# Fitting a helical minibinder to a bacterial polyketide cyclase

A proline sits in a surface loop of this bacterial polyketide cyclase, between a leucine and an alanine. Nearby lies a helical stretch bearing methionine, leucine and isoleucine, and arginine and lysine side chains add positive charge to the site. An 89-residue minibinder was modelled against this surface and mutated in successive trials. All structures were computed, and every verdict on binding came from a prediction about the interface rather than a measurement.

Target sequence: MKSYEVHRHIEAEPAVVWAALTDSDRLIAADTGIQRIDGRMELGDTFTLWSEAVPGRGFKTRVTLREAPLRMVWEGGLPAGLFRGVRSFTLTPSAGGTDFVMREEFTGPMLALIWRNMPDLQPHFDTFAEGLGRTTEATR

Starting binder: DDEDDDEEEEKEEEIYEEFQAEAILIFIRAFLLVKKIKKIIKKYSDDDDEEGKEIIEALEKILSKIMMDVMQEMQDLEDEFEEKIKKLQ

The binder used two helices. On helix 1, F19 and A23 rested against target P79, I24 against target A80, and V34 against target L113, while F27 reached target L82, P109, M110 and L113. On helix 2, M67 met target L113, I114 and N117, V70 met target M110, and M74 met target L78. Binder D79 formed a salt bridge with target K60.

All mutations were made in the binder. Each trial was built on, and compared with, the parent sequence, meaning the best design up to that point.

## Trial 1: F19->M/M71->I

Predicted affinity was higher with F19->M/M71->I, and this variant became the parent sequence. At binder position 19, methionine covered target P79 as phenylalanine had. The larger difference was on helix 2, where M71 had only grazed target R57, M110 and I114, whereas I71 packed against target F59 and L78. A branched, less flexible side chain may have suited that nonpolar patch, although the two mutations were not tested separately. Elsewhere, binder Q20 gained contact with target A80, binder M74 reached target P79, and binder Q72 formed a hydrogen bond to target R57.

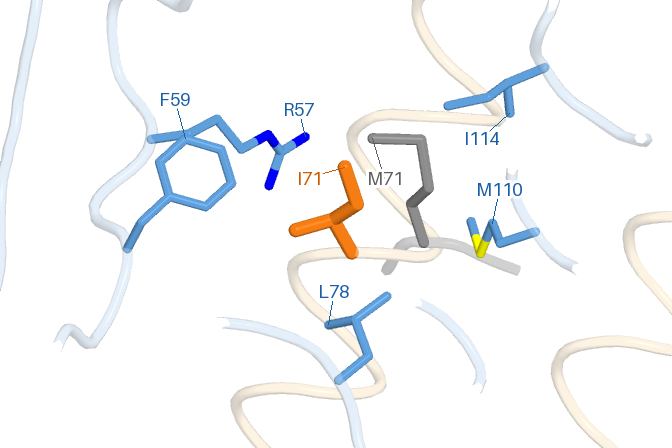
M71->I is shown with target R57, F59, L78, M110 and I114, with the old side chain in gray, the new one in orange and target residues in blue. Each close-up shows one of several predicted models, with close polar atoms joined by dashes; the text follows the consensus of the predictions, so the two can differ.

## Trial 2: M67->L/Q72->E

The pair M67->L/Q72->E was expected to help and was carried forward. Binder L67 kept the methionine's contacts with target L113 and I114 and also touched N117. Binder E72 gave up the glutamine's hydrogen bond and barely reached target R57. Closer packing by leucine or a general attraction between glutamate and the basic site could have contributed, but the trial did not distinguish them.

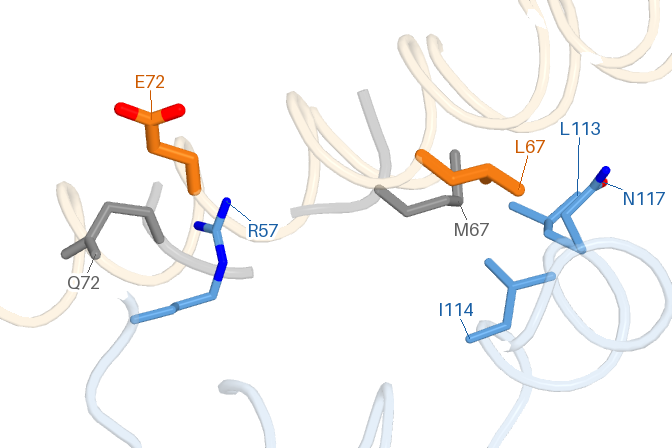
M67->L/Q72->E is shown with target R57, L113, I114 and N117.

## Trial 3: Q20->E/E80->D

Q20->E/E80->D left predicted affinity about the same, so the parent sequence stayed. Binder residue 20 lay against target A80 as either glutamine or glutamate, which are similar in shape, and binder residue 80 had no lasting contact in either form. A hydrogen bond from binder Q75 to target R57 disappeared without evident cost.

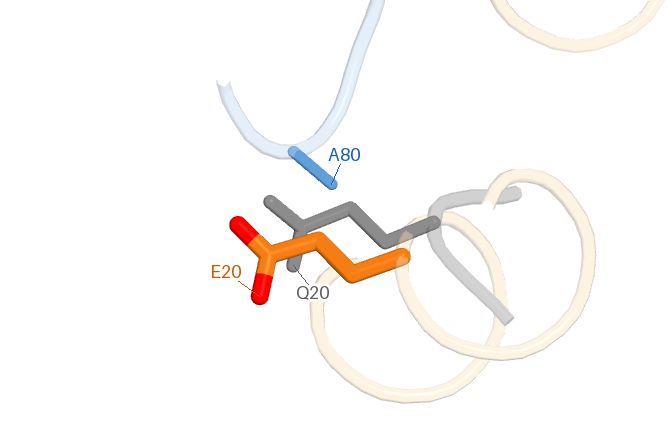
Q20->E is shown beside target A80.

## Trial 4: M68->Q

With M68->Q alone, predicted affinity was lower, and the mutation was discarded. Binder M68 had packed against target R57, which glutamine hardly touched. Arginine has a hydrocarbon stem and a flat end group that can both support a nonpolar neighbor, so the loss of this packing was a plausible cause. Binder Q75 also lost its hydrogen bond to target R57, though that had been tolerated in trial 3. A new contact between binder M74 and target M110 did not compensate.

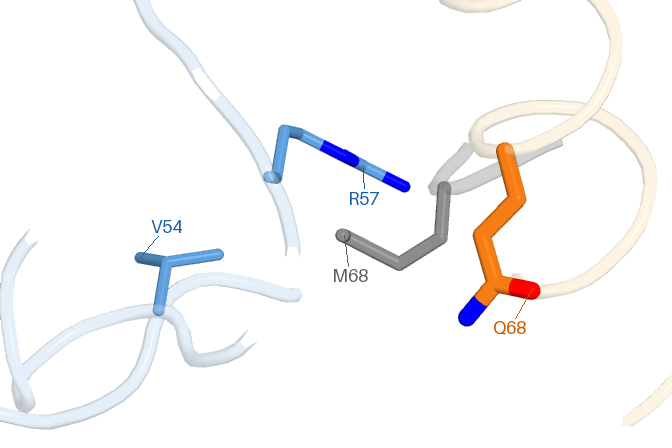
M68->Q is shown with target V54 and R57.

## Trial 5: K38->E/E72->Q/E82->K

No appreciable change in predicted affinity followed K38->E/E72->Q/E82->K, and the parent sequence was retained. Binder K38 had skimmed target A112 and L113, while E38 lay against target R116. Binder residue 72 remained barely in touch with target R57. At binder position 82, a salt bridge to target K60 gave way to two positive charges close together, and binder Q75 lost its hydrogen bonds to target R57 and the G58 backbone. Either these exposed polar interactions were worth little, or the new contact with target R116 offset them.

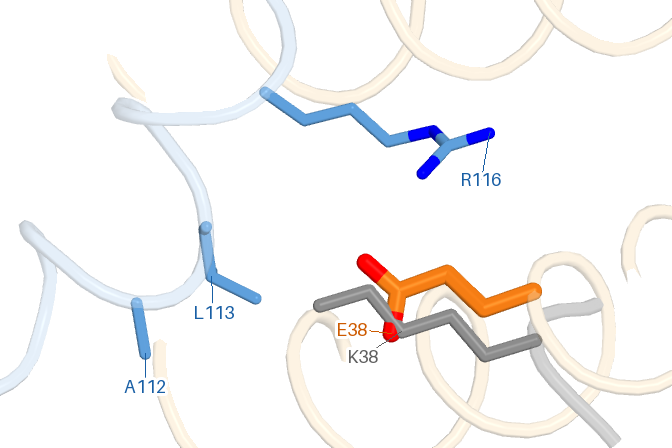
K38->E is shown with target A112, L113 and R116.

## Trial 6: K38->N/L67->M

K38->N/L67->M was expected neither to help nor to hurt, and it was not adopted. Binder residue 38 traded a glancing contact with target L113 and A112 for one with R116. Returning binder position 67 to methionine narrowed its packing to target I114, and binder I71 lost contact with target L78. The thinner packing carried no clear penalty, suggesting that either of these large nonpolar residues could serve at position 67.

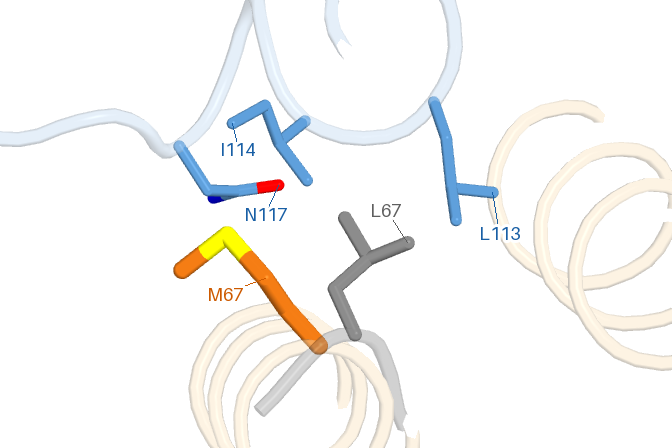
L67->M is shown with target L113, I114 and N117.

## Trial 7: Q75->N/E82->T

Q75->N/E82->T was expected to hurt and was set aside. Binder Q75 had hydrogen bonded to target R57 and the backbone of G58, but asparagine, one methylene shorter, only brushed target G77 and L78. Threonine at binder position 82 lost the salt bridge to target K60 and found no other partner. Those polar bonds had also been lost in trial 5 with no net effect, so the shortening of both side chains, or the lack of an offsetting contact, may have mattered here.

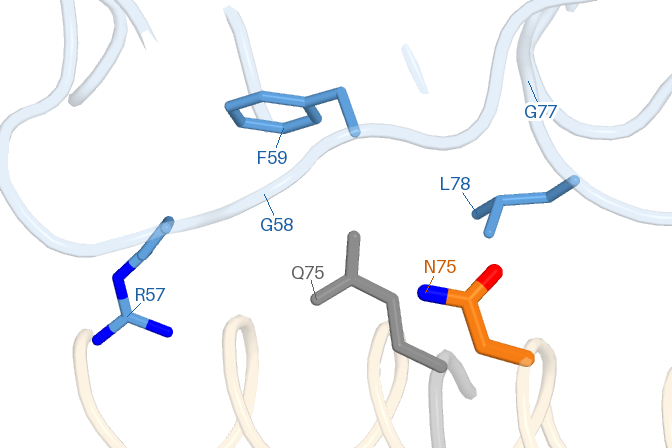
Q75->N is shown with target R57, G58, F59, G77 and L78.

## Trial 8: E60->K/E72->I/E82->R

Predicted affinity was far lower for E60->K/E72->I/E82->R, which was rejected. The variant could not be placed reliably on the target, so its contacts were unknown. In the parent sequence, binder E60 had hydrogen bonded to target N117, E72 had lain near target R57, and E82 had paired with target K60. Replacing three acids with two bases and a nonpolar residue probably worked against a positively charged site, but no single mutation could be blamed.

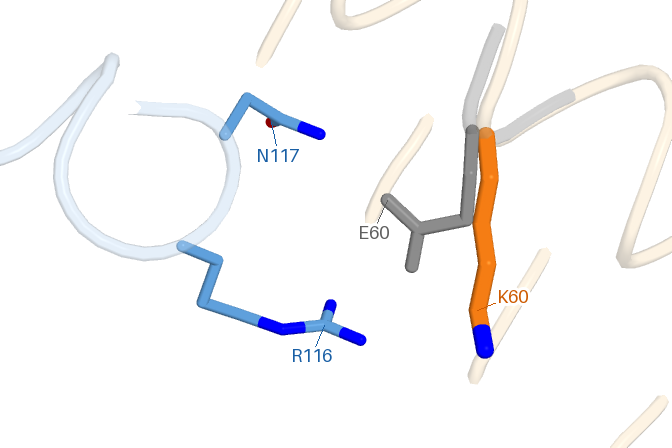
E60->K is shown with target R116 and N117, with the variant laid onto the parent sequence's pose.

## Trial 9: Q75->F/E78->F

The double mutation Q75->F/E78->F was expected to hurt severely and was dropped. No dependable binding arrangement emerged. Previously, binder Q75 had bonded to target R57 and G58, and binder E78 had rested on target P79. Two rigid rings about one helical turn apart may have been too bulky to fit against these loops, although there was no trustworthy structure to confirm a clash.

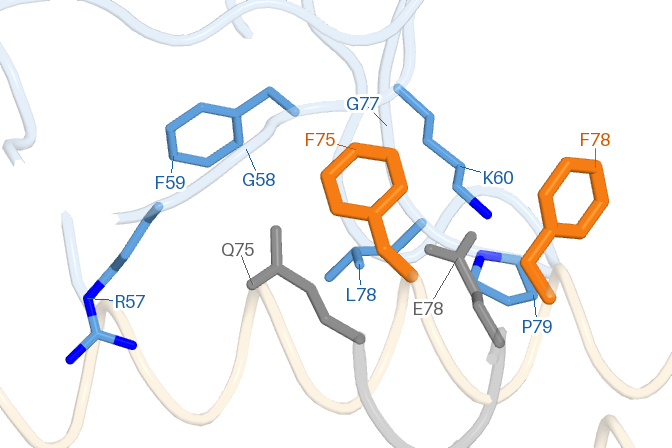
Q75->F/E78->F is shown with target R57, G58, F59, K60, G77, L78 and P79.

## Trial 10: E78->L/D79->T

E78->L/D79->T lowered predicted affinity, leaving the parent sequence in place. Binder L78 packed on target P79 as glutamate had, and binder residue 79 scarcely touched target K60 before or after. Binder Q75 lost both its hydrogen bonds, while binder M68 gained a backbone hydrogen bond to target R57. The local contacts explained little. Removing two negative charges near target K60 may have weakened a longer-range attraction.

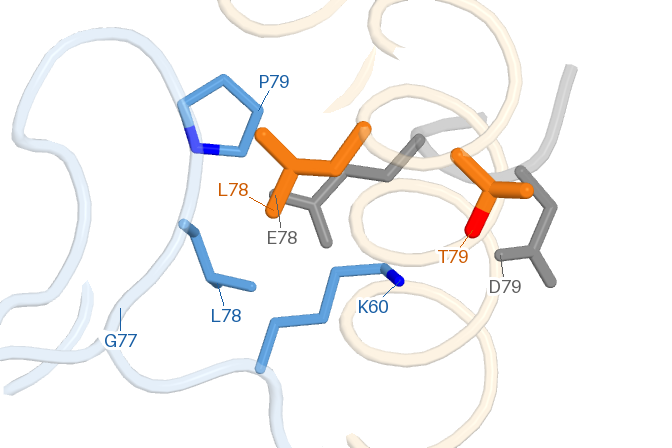
E78->L/D79->T is shown with target K60, G77, L78 and P79.

## Trial 11: F27->Y

Predicted affinity held roughly steady with F27->Y, which was not taken up. The binder's tyrosine packed against target L82, P109, M110 and L113, just as phenylalanine had, and binder M74 gained contact with target M110. The shared aromatic ring appeared to do the work, with the hydroxyl tolerated but offering no clear benefit.

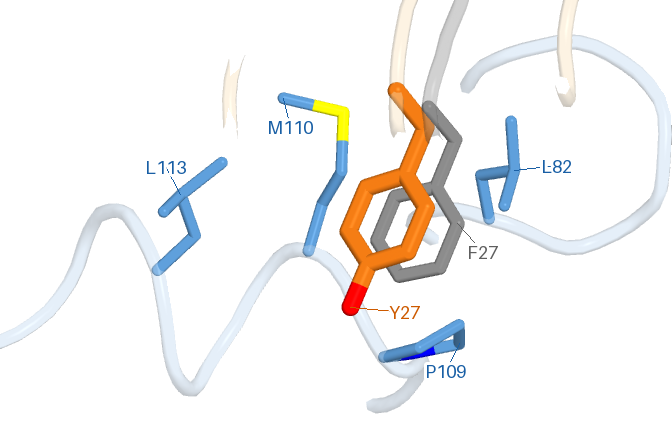
F27->Y is shown with target L82, P109, M110 and L113.

## Trial 12: A23->G/L67->Q/D79->W

A23->G/L67->Q/D79->W gave a much lower predicted affinity and was abandoned. The complex could not be modelled with confidence, and each mutation offered a possible reason. Glycine removed the binder methyl group that had rested on target P79, and it also tends to destabilize helices. Glutamine put a polar amide where binder L67 had packed against target L113, I114 and N117. Tryptophan replaced a small acid near target K60 with a bulky ring system.

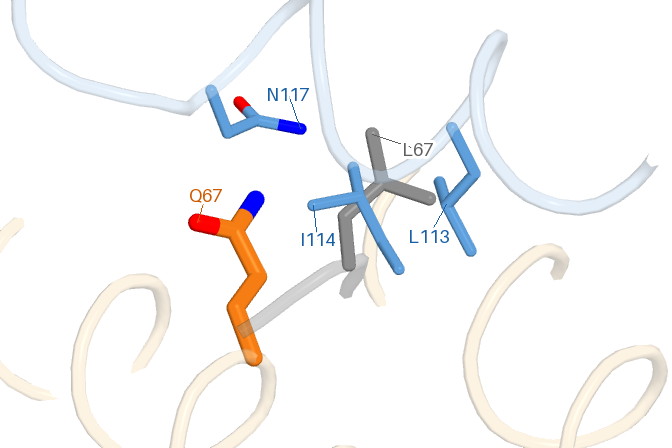
L67->Q is shown with target L113, I114 and N117.

## Trial 13: E72->Q/Q75->L

For E72->Q/Q75->L, predicted affinity was essentially unchanged, and the parent sequence stood. Binder Q72 made a hydrogen bond to target R57, which glutamate had barely reached. Binder L75 surrendered the glutamine's hydrogen bonds to target R57 and G58 and instead packed against target F59 and L78. Position 75 thus seemed able to work through either polar bonds or nonpolar packing.

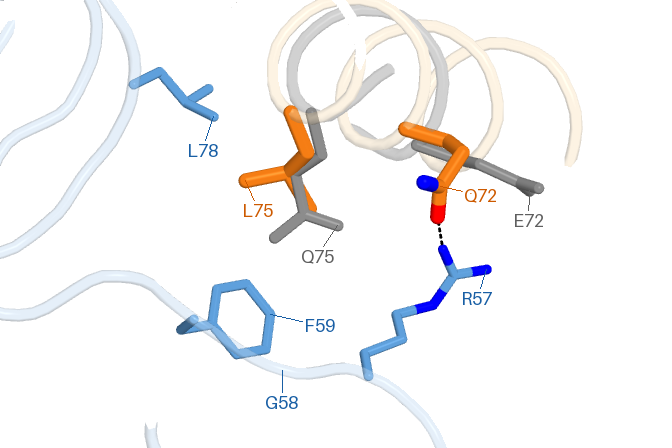
E72->Q/Q75->L is shown with target R57, G58, F59 and L78.

## Trial 14: E60->D/V70->A/Q75->L

Predicted affinity rose with E60->D/V70->A/Q75->L, making this the new parent sequence. Binder residue 60 exchanged a hydrogen bond to target N117 for a salt bridge to R116. Binder L75 again replaced hydrogen bonds with packing, now against target R57, F59 and L78, and binder D76 gained a salt bridge to target R57. Meanwhile, binder A70 lost the valine's contact with target M110, and binder V34 lost target L113. The smaller alanine may have let the helix settle differently. Since Q75->L had brought no net gain in trial 13, the benefit could be assigned only to the combination.

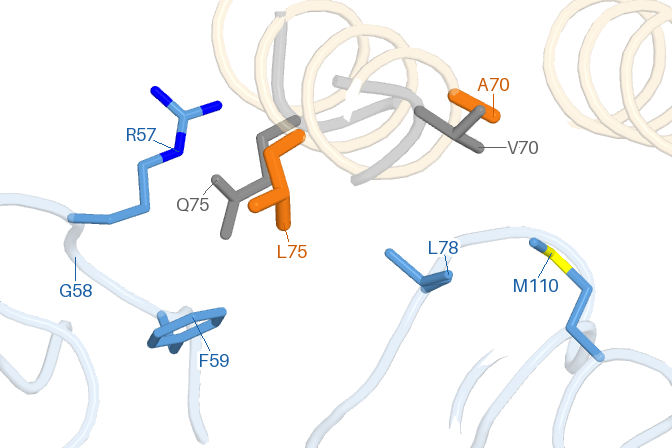
V70->A/Q75->L is shown with target R57, G58, F59, L78 and M110.

## Trial 15: F27->Y

On the new parent sequence, F27->Y made no real difference to predicted affinity and was not kept. Both binder rings packed against target L82 and M110. As in trial 11, this spot appeared indifferent to the added hydroxyl.

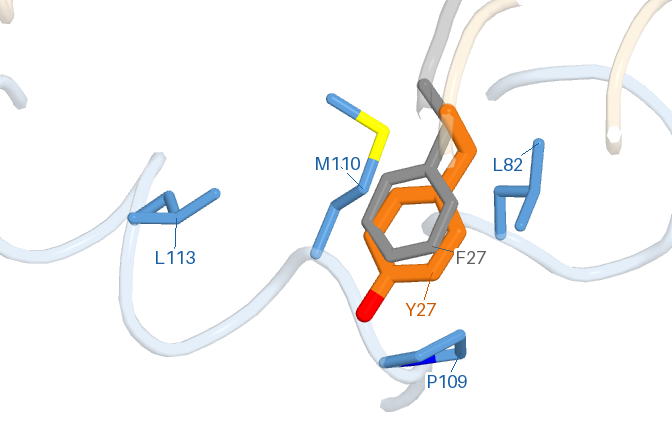
F27->Y is shown with target L82, P109, M110 and L113.

## Trial 16: K38->E/L63->I

The expected effect of K38->E/L63->I was neutral, so neither mutation was carried forward. Binder E38 formed a salt bridge with target R116, where lysine had only grazed target L113. Binder residue 63 remained marginal, brushing target R116 as leucine and both R116 and N117 as isoleucine. The new bridge may have added little because exposed charges are already well solvated, and because binder D60 paired with that arginine in the parent sequence.

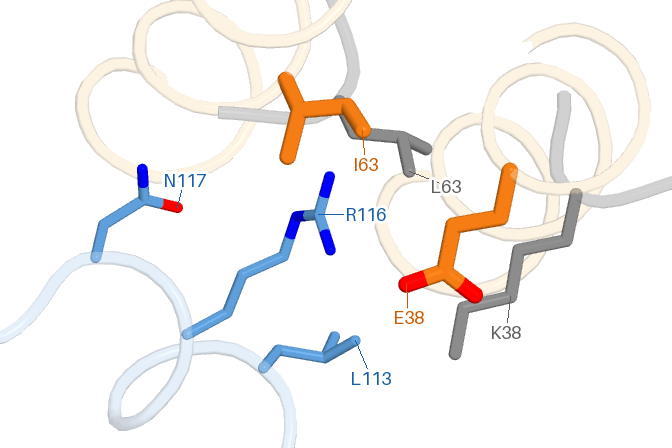
K38->E/L63->I is shown with target L113, R116 and N117.

## Trial 17: A30->L

The single mutation A30->L was expected to help, and it entered the parent sequence. Binder A30 had made no steady contact with the target, whereas the longer leucine reached from helix 1 to pack against target L113. Covering this nonpolar side chain was the likely source of the gain, which came despite the loss of the salt bridge between binder D76 and target R57.

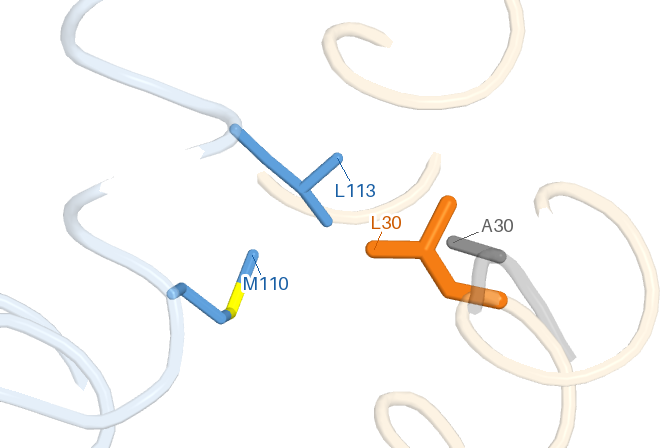
A30->L is shown with target M110 and L113.

## Trial 18: L30->N/L67->V/I71->Q

Predicted affinity fell sharply with L30->N/L67->V/I71->Q, and the variant was discarded. Binder N30 no longer reached target L113. The shorter binder V67 kept target L113 and I114 but lost N117, and binder Q71 kept target I114 but lost L78. Each mutation made a hydrophobic side chain smaller or more polar, and together they probably left the nonpolar center of the site poorly covered.

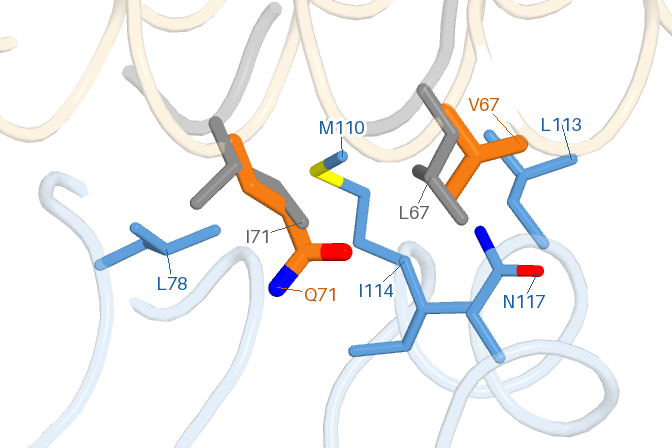
L67->V/I71->Q is shown with target L78, M110, L113, I114 and N117.

## Trial 19: F27->Y/F31->M/L63->I

F27->Y/F31->M/L63->I raised predicted affinity and was adopted. Binder Y27 preserved the packing on target L82, P109 and M110. Binder residues 31 and 63, previously without lasting contacts, each now lightly touched target L113. Such small changes did not readily explain the gain. F27->Y had been neutral alone and L63->I neutral alongside K38->E, but F31->M was never isolated and could not be given the credit.

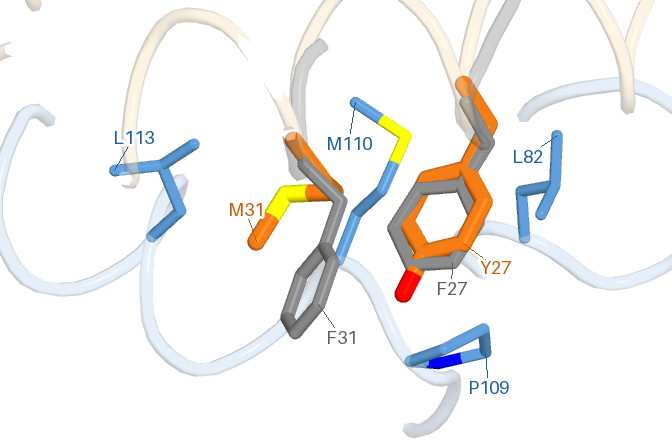
F27->Y/F31->M is shown with target L82, P109, M110 and L113.

## The resulting design

The variant from trial 19 was the best overall, with a confidently modelled interface and a predicted affinity far higher than that of the starting binder. It combined the mutations of trials 1, 2, 14, 17 and 19.

Final binder: DDEDDDEEEEKEEEIYEEMQAEAILIYIRLMLLVKKIKKIIKKYSDDDDEEGKEIIEALDKIISKILMDAIEEMLDLEDEFEEKIKKLQ

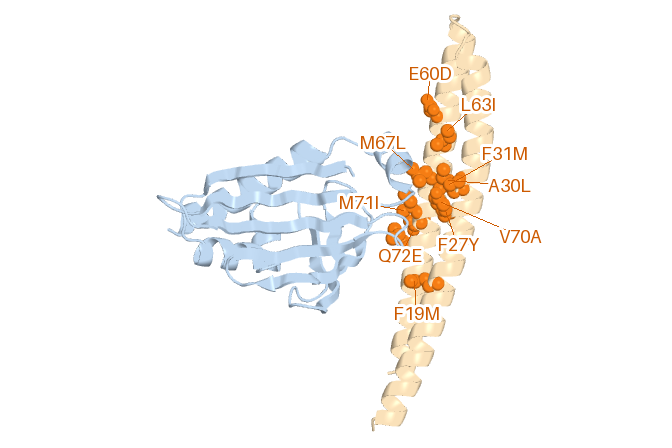
The whole final complex is shown with the target in pale blue, the binder in pale orange and the side chains that differ from the start as orange spheres.

## What this target wants from a binder

The predictions favored broad nonpolar coverage of the target's L78–L82 loop and its P109–I114 stretch. On binder helix 1, M19 and the small A23 lay against target P79, while Q20 and I24 covered target A80. Position 27 took an aromatic ring, phenylalanine or tyrosine, against target L82, P109 and M110. Leucine at binder position 30, reaching target L113, was the one mutation predicted to help on its own.

On binder helix 2, the favored residues were leucine or methionine at 67 against the target helix around I114, isoleucine at 71 against target L78 and I114, and leucine at 75 against target R57 and L78. Binder M74 spanned target L78, P79, L82 and M110, though it was never varied, and methionine was preferred to glutamine at binder position 68.

Around this center, the predictions favored an acidic rim. In the final model, binder D60, E72 and D79 formed salt bridges with target R116, R57 and K60, respectively. Binder E78 and E82 rested against target P79 and K60, and binder S64 hydrogen bonded to target N117. Individual polar bonds often came and went with little effect, so overall charge may have mattered more than any one pairing.

The changes to avoid, judged mostly from combined mutations, were polar or undersized residues at binder positions 30, 67 and 71, shortening both 75 and 82, paired aromatic rings at 75 and 78, and stripping several acids from helix 2 without adding any elsewhere.